Q: The target is 291_t:CDS:1, from Gigasporaceae, possibly a single domain of it: MSSKNNDGFAIIQENPCPSQNSLQKEIDALFAVVYDLLKTLPIDLKLSVEEILAPREQNTEKQPRPQNRFILYRKAYIAHAKEEDPDRTRSMSIDEISKEAAQNWETLPRQAKQFFTILAEIADKRHKQLYPDYIYRPQKKETNEEFGEYIDYSECS
The starting minibinder is: SNRHRRIARLRRQKKDTIAEIGRKQEELREAERRGSPAAARIQREVDELFDRAFSLIRQIIRLL
All structures and binding outcomes here are predicted, and none are measured.

What is your verdict on the binder swaps G22N and Q25I together: a help, a hindrance, or neither?

A: A hindrance to predicted binding. In the binder's first helix, Gly22 only grazes target Thr40, while Gln25 rests against that residue and hydrogen-bonds to its backbone. The variant has no reliable placement on the target. Isoleucine's side chain cannot make that bond, a plausible cost, but either swap could be responsible.

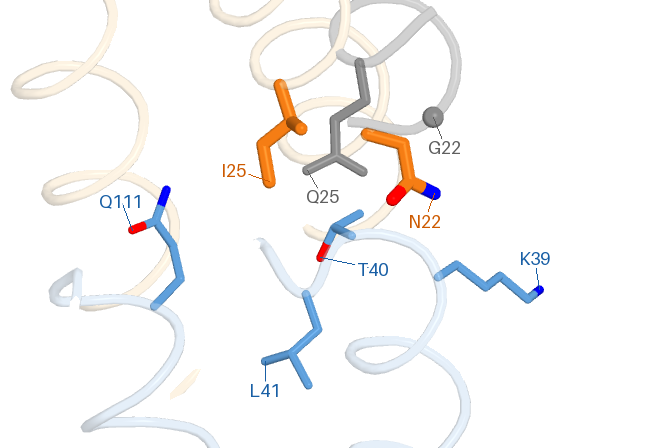
Q25I and G22N near target Lys39, Thr40, Leu41 and Gln111, with old side chains gray, new ones orange and target residues blue. Only one of the repeated predictions is pictured each time, with dashes for its possible hydrogen bonds; only those that persist from model to model count as bonds in the text.

Q: Characterise the binding outcome of R58S.

A: Impaired binding is predicted. Arg58, in the binder's second helix, forms a salt bridge with target Glu121. Serine is short and uncharged, and the variant no longer docks convincingly, which suggests that the starting design depends on this charge pair.

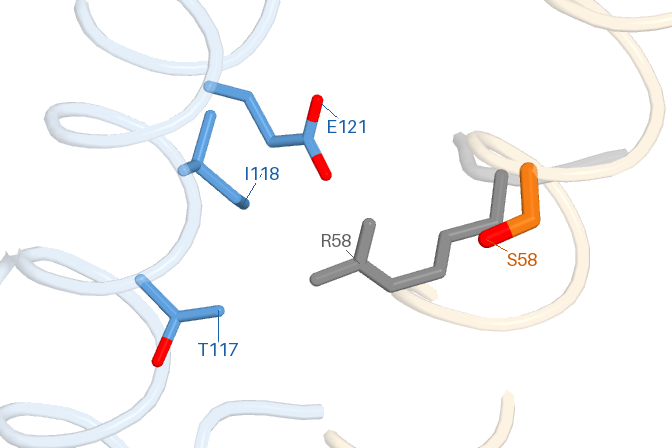
R58S beside target Thr117, Ile118 and Glu121.

Q: Does K15R compromise binding relative to the parent sequence?

A: No, it is predicted to match it. At this first-helix position, neither lysine nor arginine makes lasting contact with the target, and the positive charge is retained.

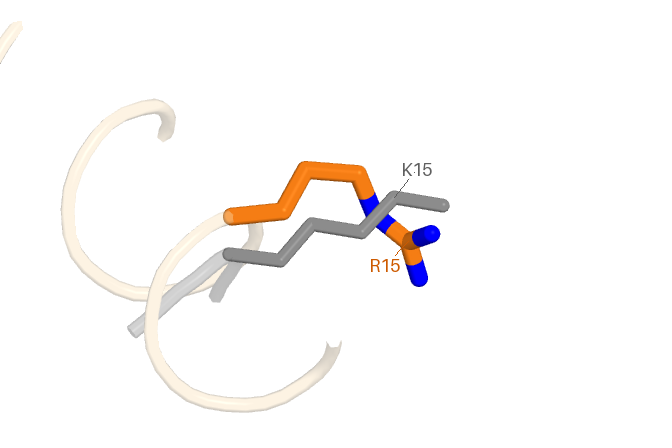
K15R, with no target residue near enough to draw.

Q: Does the variant with G22R and R58S lose affinity?

A: No, it gains predicted affinity and becomes the parent sequence. Arg22 lies against target Thr40, which glycine scarcely reaches. Ser58 gives up the salt bridge to target Glu121, while binder Phe54 picks up target Gln111. Since R58S alone is unfavorable, Arg22 appears to more than compensate, perhaps through added packing and a steadier helix than glycine allows.

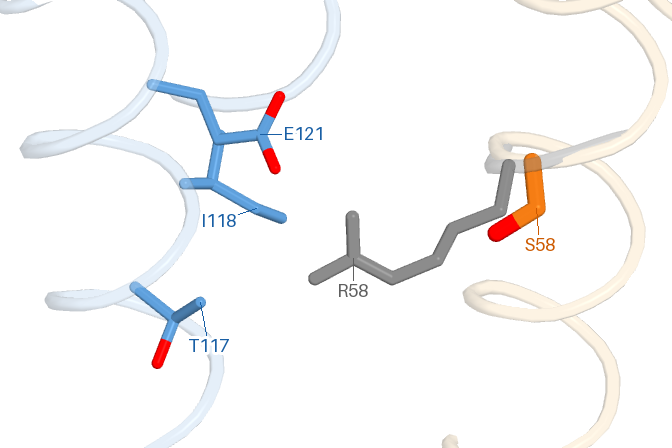
R58S, from the variant also carrying G22R, near target Thr117, Ile118 and Glu121.

Q: What's the effect of R34T?

A: Neutral, as modelled. Neither Arg34 nor Thr34, in the binder's first helix, engages the target consistently. Binder Ile18 loses touch with target Asp36 at no evident cost.

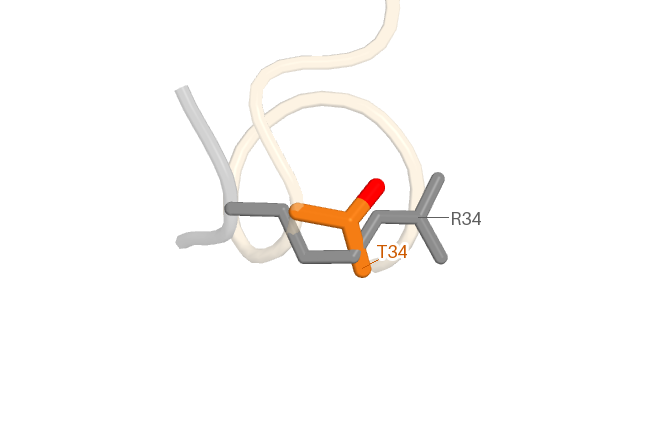
R34T, with no target residue within drawing range.

Q: Should K15R with F50Y be avoided?

A: Yes, predicted binding drops. Binder position 15 stays clear of the target. Phe50, in the second helix, sits against target Thr40, Leu41 and Gln111. Tyrosine keeps those neighbors, adds Leu37 and hydrogen-bonds to Thr40, including its backbone. However, the binder shifts, and its Leu64 leaves target Glu26. K15R is neutral on the earlier parent, so tyrosine is the likelier cause, though it is not tested alone. Extra hydrogen bonds need not mean a better fit.

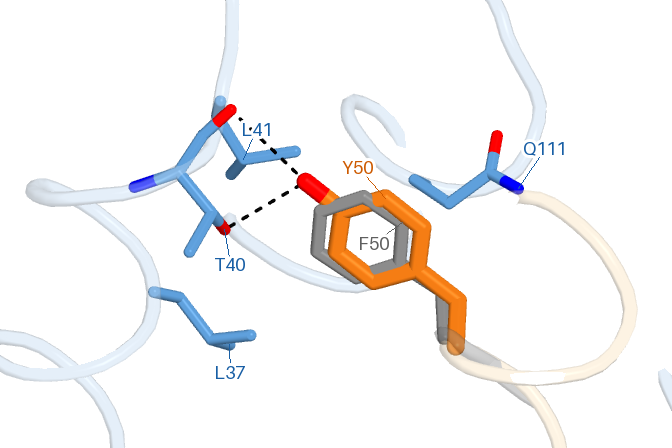
F50Y among target Leu37, Thr40, Leu41 and Gln111.

Q: Is F50L with L64Y a help, a hindrance, or neither?

A: A major hindrance in the prediction. Binder Phe50 loses the ring it sets against target Thr40, Leu41 and Gln111, while the terminal Leu64, beside target Glu26, becomes bulkier. No dependable complex emerges, and the two swaps cannot be judged separately.

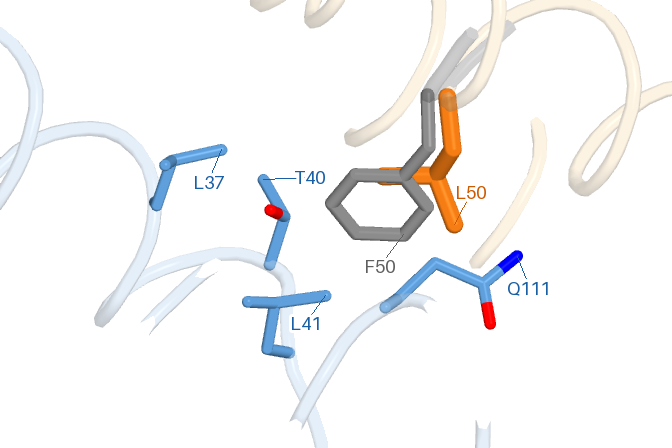
F50L near target Leu37, Thr40, Leu41 and Gln111.

Q: How would you characterise the outcome of R11V?

A: Greatly improved binding is predicted, and this becomes the parent sequence. Neither Arg11 nor Val11, in the first helix, holds a steady target contact, so the gain looks indirect. The binder repositions: its Lys14 hydrogen-bonds to the backbone of target Val33, its Ile18 meets target Leu37, and its Asp51 hydrogen-bonds to target Gln114, although its Leu64 leaves target Glu26. Removing a long, charged side chain may let the helix settle more favorably.

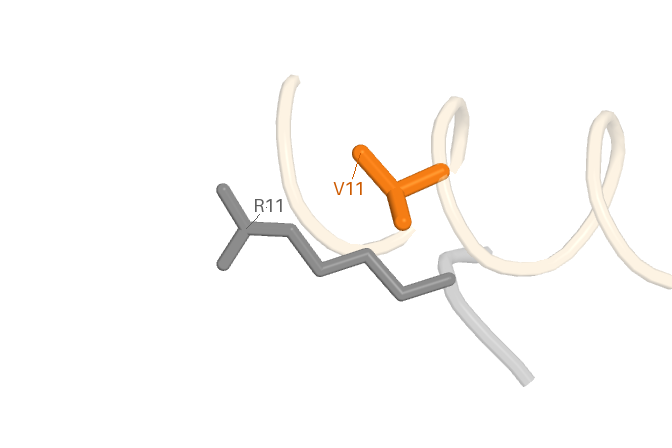
R11V, with no target residue close enough to show.

Q: Do D47S and I57Q together compromise binding?

A: Yes, severely, according to the prediction. In the second helix, Asp47 hydrogen-bonds to target Gln111, and Ile57 nestles among target Val33, Leu37 and Ile118. The variant finds no trustworthy binding position. A polar glutamine in that hydrophobic cluster is a likely problem, though this pair does not isolate it.

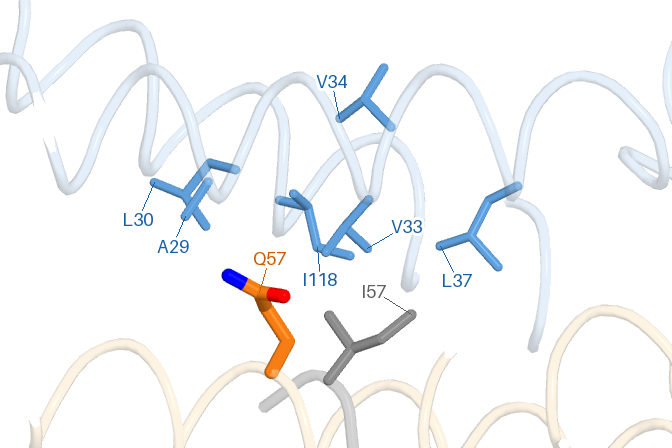
I57Q amid target Ala29, Leu30, Val33, Val34, Leu37 and Ile118.

Q: Does the E48R variant lose affinity?

A: No, predicted affinity is preserved. This second-helix position has no persistent target partner with either charge. The backbone of binder Ile61 gains a hydrogen bond to target Lys125, without noticeable benefit.

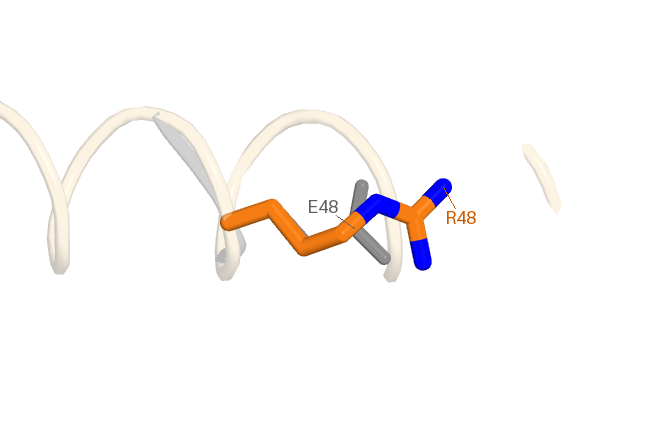
E48R, with the old binder overlaid on the new pose and no target residue near enough to draw.

Q: What is the effect of I61W?

A: Negative, and strongly so in the prediction. Ile61, late in the second helix, fits between target Leu30, Glu121, Ile122 and Lys125. With tryptophan, the docking becomes uncertain. Its large, rigid ring is probably too much for this space.

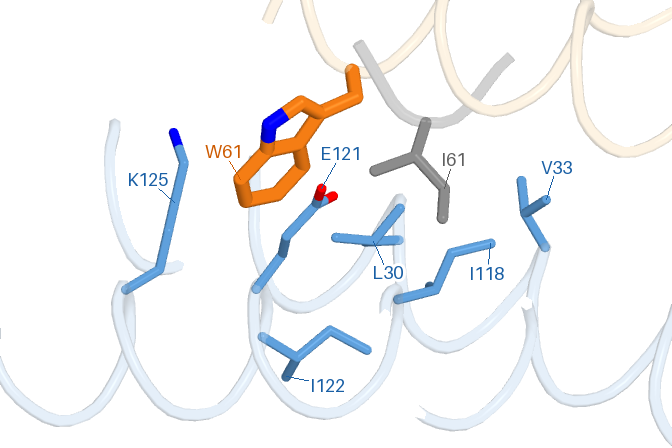
I61W near target Leu30, Val33, Ile118, Glu121, Ile122 and Lys125.

Q: Should I57K with S58M be avoided?

A: Yes, predicted binding falls sharply, and no credible pose remains. Lysine brings a charge to where binder Ile57 meets target Val33, Leu37 and Ile118. Methionine removes the hydrogen bond that binder Ser58 now makes with target Glu121. Either could matter, but burying a charge is generally costly.

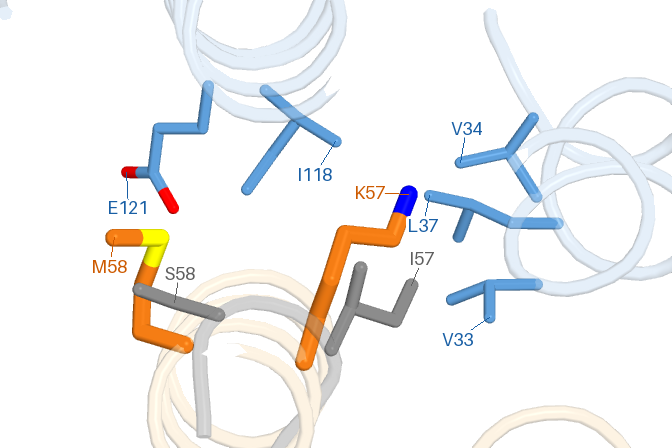
I57K and S58M, overlaid on the parent's pose, near target Val33, Val34, Leu37, Ile118 and Glu121.

Q: What is your verdict on D51Q with I61P?

A: A serious hindrance to predicted binding, leaving the placement unresolved. Binder Asp51 has a salt bridge to target Arg110 and a hydrogen bond to Gln114, and glutamine lacks the charge for the former. Proline replaces binder Ile61 beside target Leu30 and Ile122 and tends to disrupt helices. Both swaps may contribute.

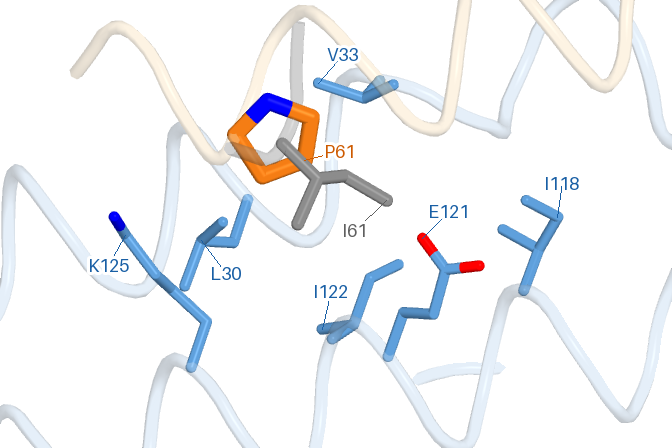
I61P, overlaid on the parent's pose, near target Leu30, Val33, Ile118, Glu121, Ile122 and Lys125.

Q: Characterise the outcome of I61T.

A: Heavily impaired binding is predicted. Threonine only brushes target Leu30 and Glu121, and loses isoleucine's contacts with Ile122 and Lys125. It is branched like isoleucine, but smaller and polar. Taken with tryptophan, this suggests that the site needs both hydrophobicity and a suitable size.

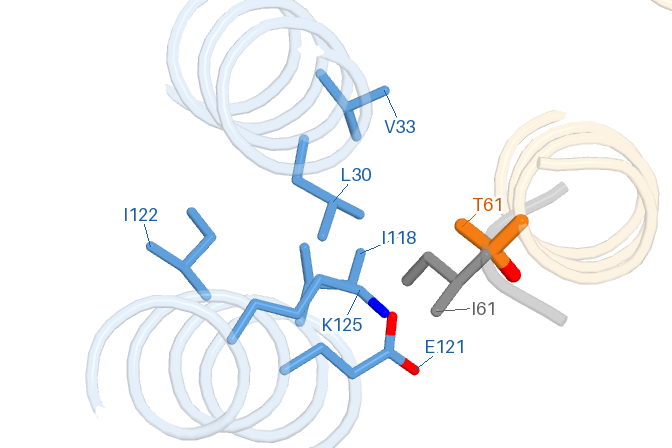
I61T beside target Leu30, Val33, Ile118, Glu121, Ile122 and Lys125.

Q: Does K14A compromise binding?

A: No, it is a predicted improvement and becomes the parent sequence. Binder Lys14 has a salt bridge to target Asp36 and a hydrogen bond to the backbone of Val33, whereas alanine simply tucks against Val33. Binder His4 and Ile7 now reach target Glu26, with His4 forming a hydrogen bond. Binder Asp51 loses its bond to target Gln114, and binder Leu64 loses a contact with target Ala29. A small side chain may let the start of the first helix lie closer, outweighing these losses.

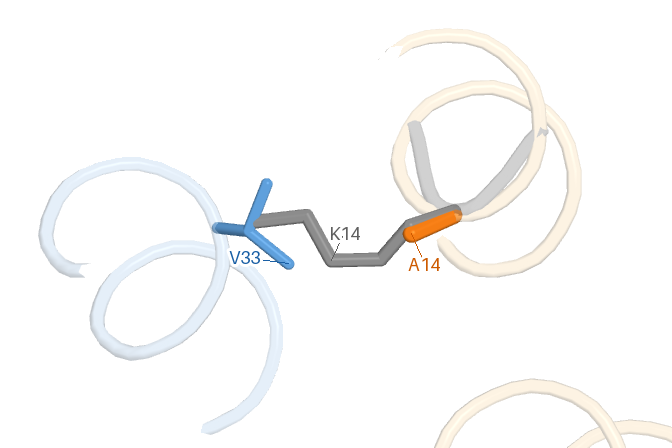
K14A beside target Val33, with the old binder overlaid on the new pose.

Q: Does the F54D variant lose affinity?

A: No, predicted affinity holds. Binder Phe54 touches target Leu37, Gln111, Gln114, Phe115 and Ile118. Aspartate keeps Ile118 and hydrogen-bonds to Gln114, but sits near the like charge of target Glu121. Binder Phe50 and Asp51 also engage Gln114, while Phe50 leaves target Thr40. These new contacts may compensate, though they do not fully explain why losing the ring costs so little.

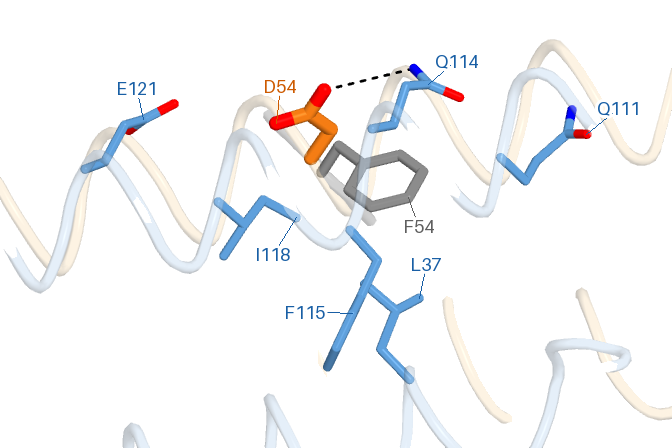
F54D among target Leu37, Gln111, Gln114, Phe115, Ile118 and Glu121.

Q: What's the effect of R3V?

A: Neutral, by prediction. Near the binder's N-terminus, Arg3 skims target Glu26, and valine skims target Leu23 instead. Binder His4 and Leu64 also gain contact with Leu23, but these changes at the rim seem to add little.

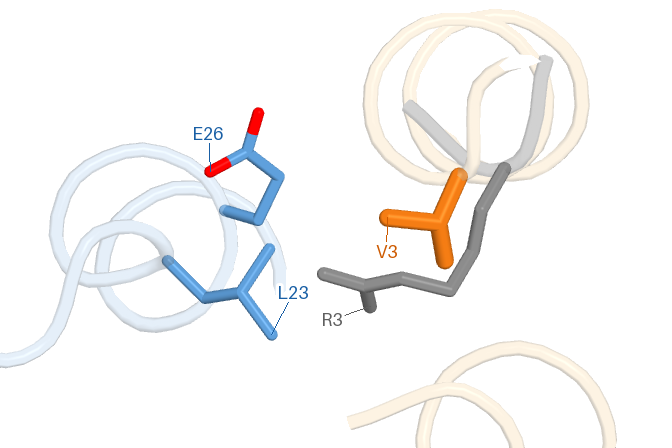
R3V near target Leu23 and Glu26.

Q: Should D47S with F54V be avoided?

A: Not necessarily; the pair is predicted to be neutral. Binder Ser47 hydrogen-bonds to target Arg110, in place of aspartate's bond to Gln111. Binder Val54 keeps only Gln114 and Ile118 from the ring's target neighbors. Binder Phe50 and Asp51 again engage Gln114, while contacts with target Val33 and Thr40 thin out. Tolerance of serine here points toward I57Q as the problem in the earlier pair, although the parent differs.

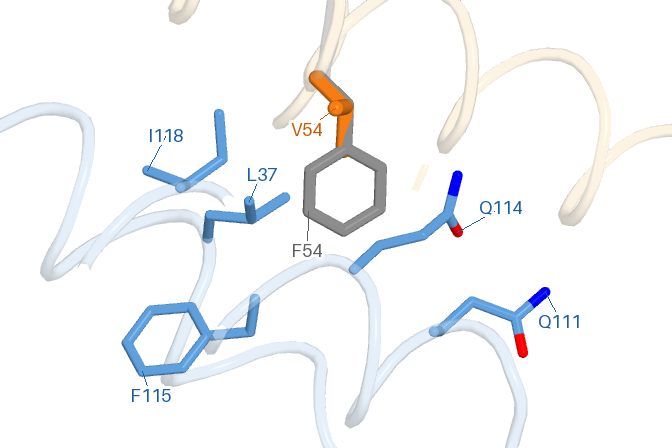
F54V near target Leu37, Gln111, Gln114, Phe115 and Ile118.

Q: Is F50I a help, a hindrance, or neither?

A: Neither, really, in the prediction. Isoleucine retains target Leu41 and Gln111 but gives up Leu37 and Thr40. Other binder residues may make up the difference: Ala53 meets Leu37, Gln25 leans on Thr40, and Arg22 forms a salt bridge with target Asp36.

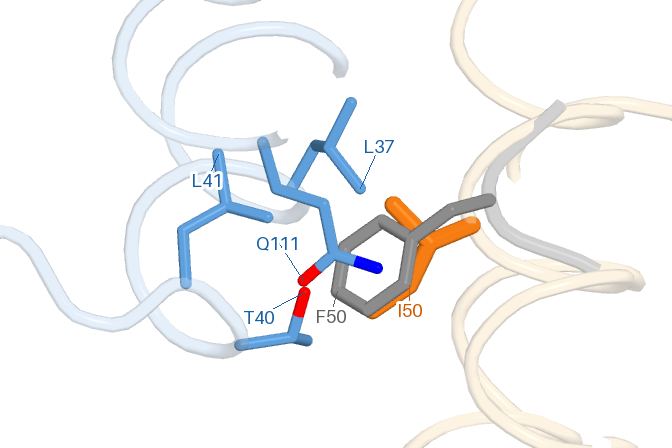
F50I beside target Leu37, Thr40, Leu41 and Gln111.

Q: Which design comes out best overall?

A: The one carrying R11V, K14A, G22R and R58S. It is predicted to bind far better than the starting design, with a confidently modelled interface.

Its sequence is: SNRHRRIARLVRQAKDTIAEIRRKQEELREAERRGSPAAARIQREVDELFDRAFSLISQIIRLL

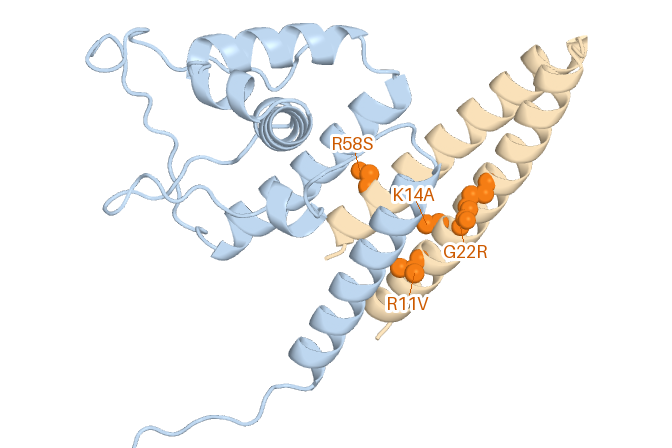
The final complex, with the target pale blue, the binder pale orange and side chains that differ from the start as orange spheres.

Q: What does this target want from a binder?

A: The predictions favor medium-sized hydrophobic side chains on the second helix: Ile57 against target Val33, Leu37 and Ile118, and Ile61 against target Leu30 and Ile122. Avoid tryptophan and threonine at 61. Proline there, and polar or charged residues at 57, also look unfavorable, though they appear only in paired swaps.

On the first helix, the predictions favor small nonpolar residues, Val11 and Ala14, which end up against target Ala29 and Val33, over long, positively charged ones. They also favor Arg22 beside target Thr40, which appears to make Ser58 affordable.

Binder Gln25's bond to the backbone of target Thr40 and binder Asp51's salt bridge to target Arg110 seem worth keeping, although neither is tested alone. Binder position 50 accepts phenylalanine or isoleucine, while tyrosine is suspect. Positions 47 and 54 are more forgiving than their contacts suggest, and the swaps tried at 3, 15, 34 and 48 leave predicted binding about the same.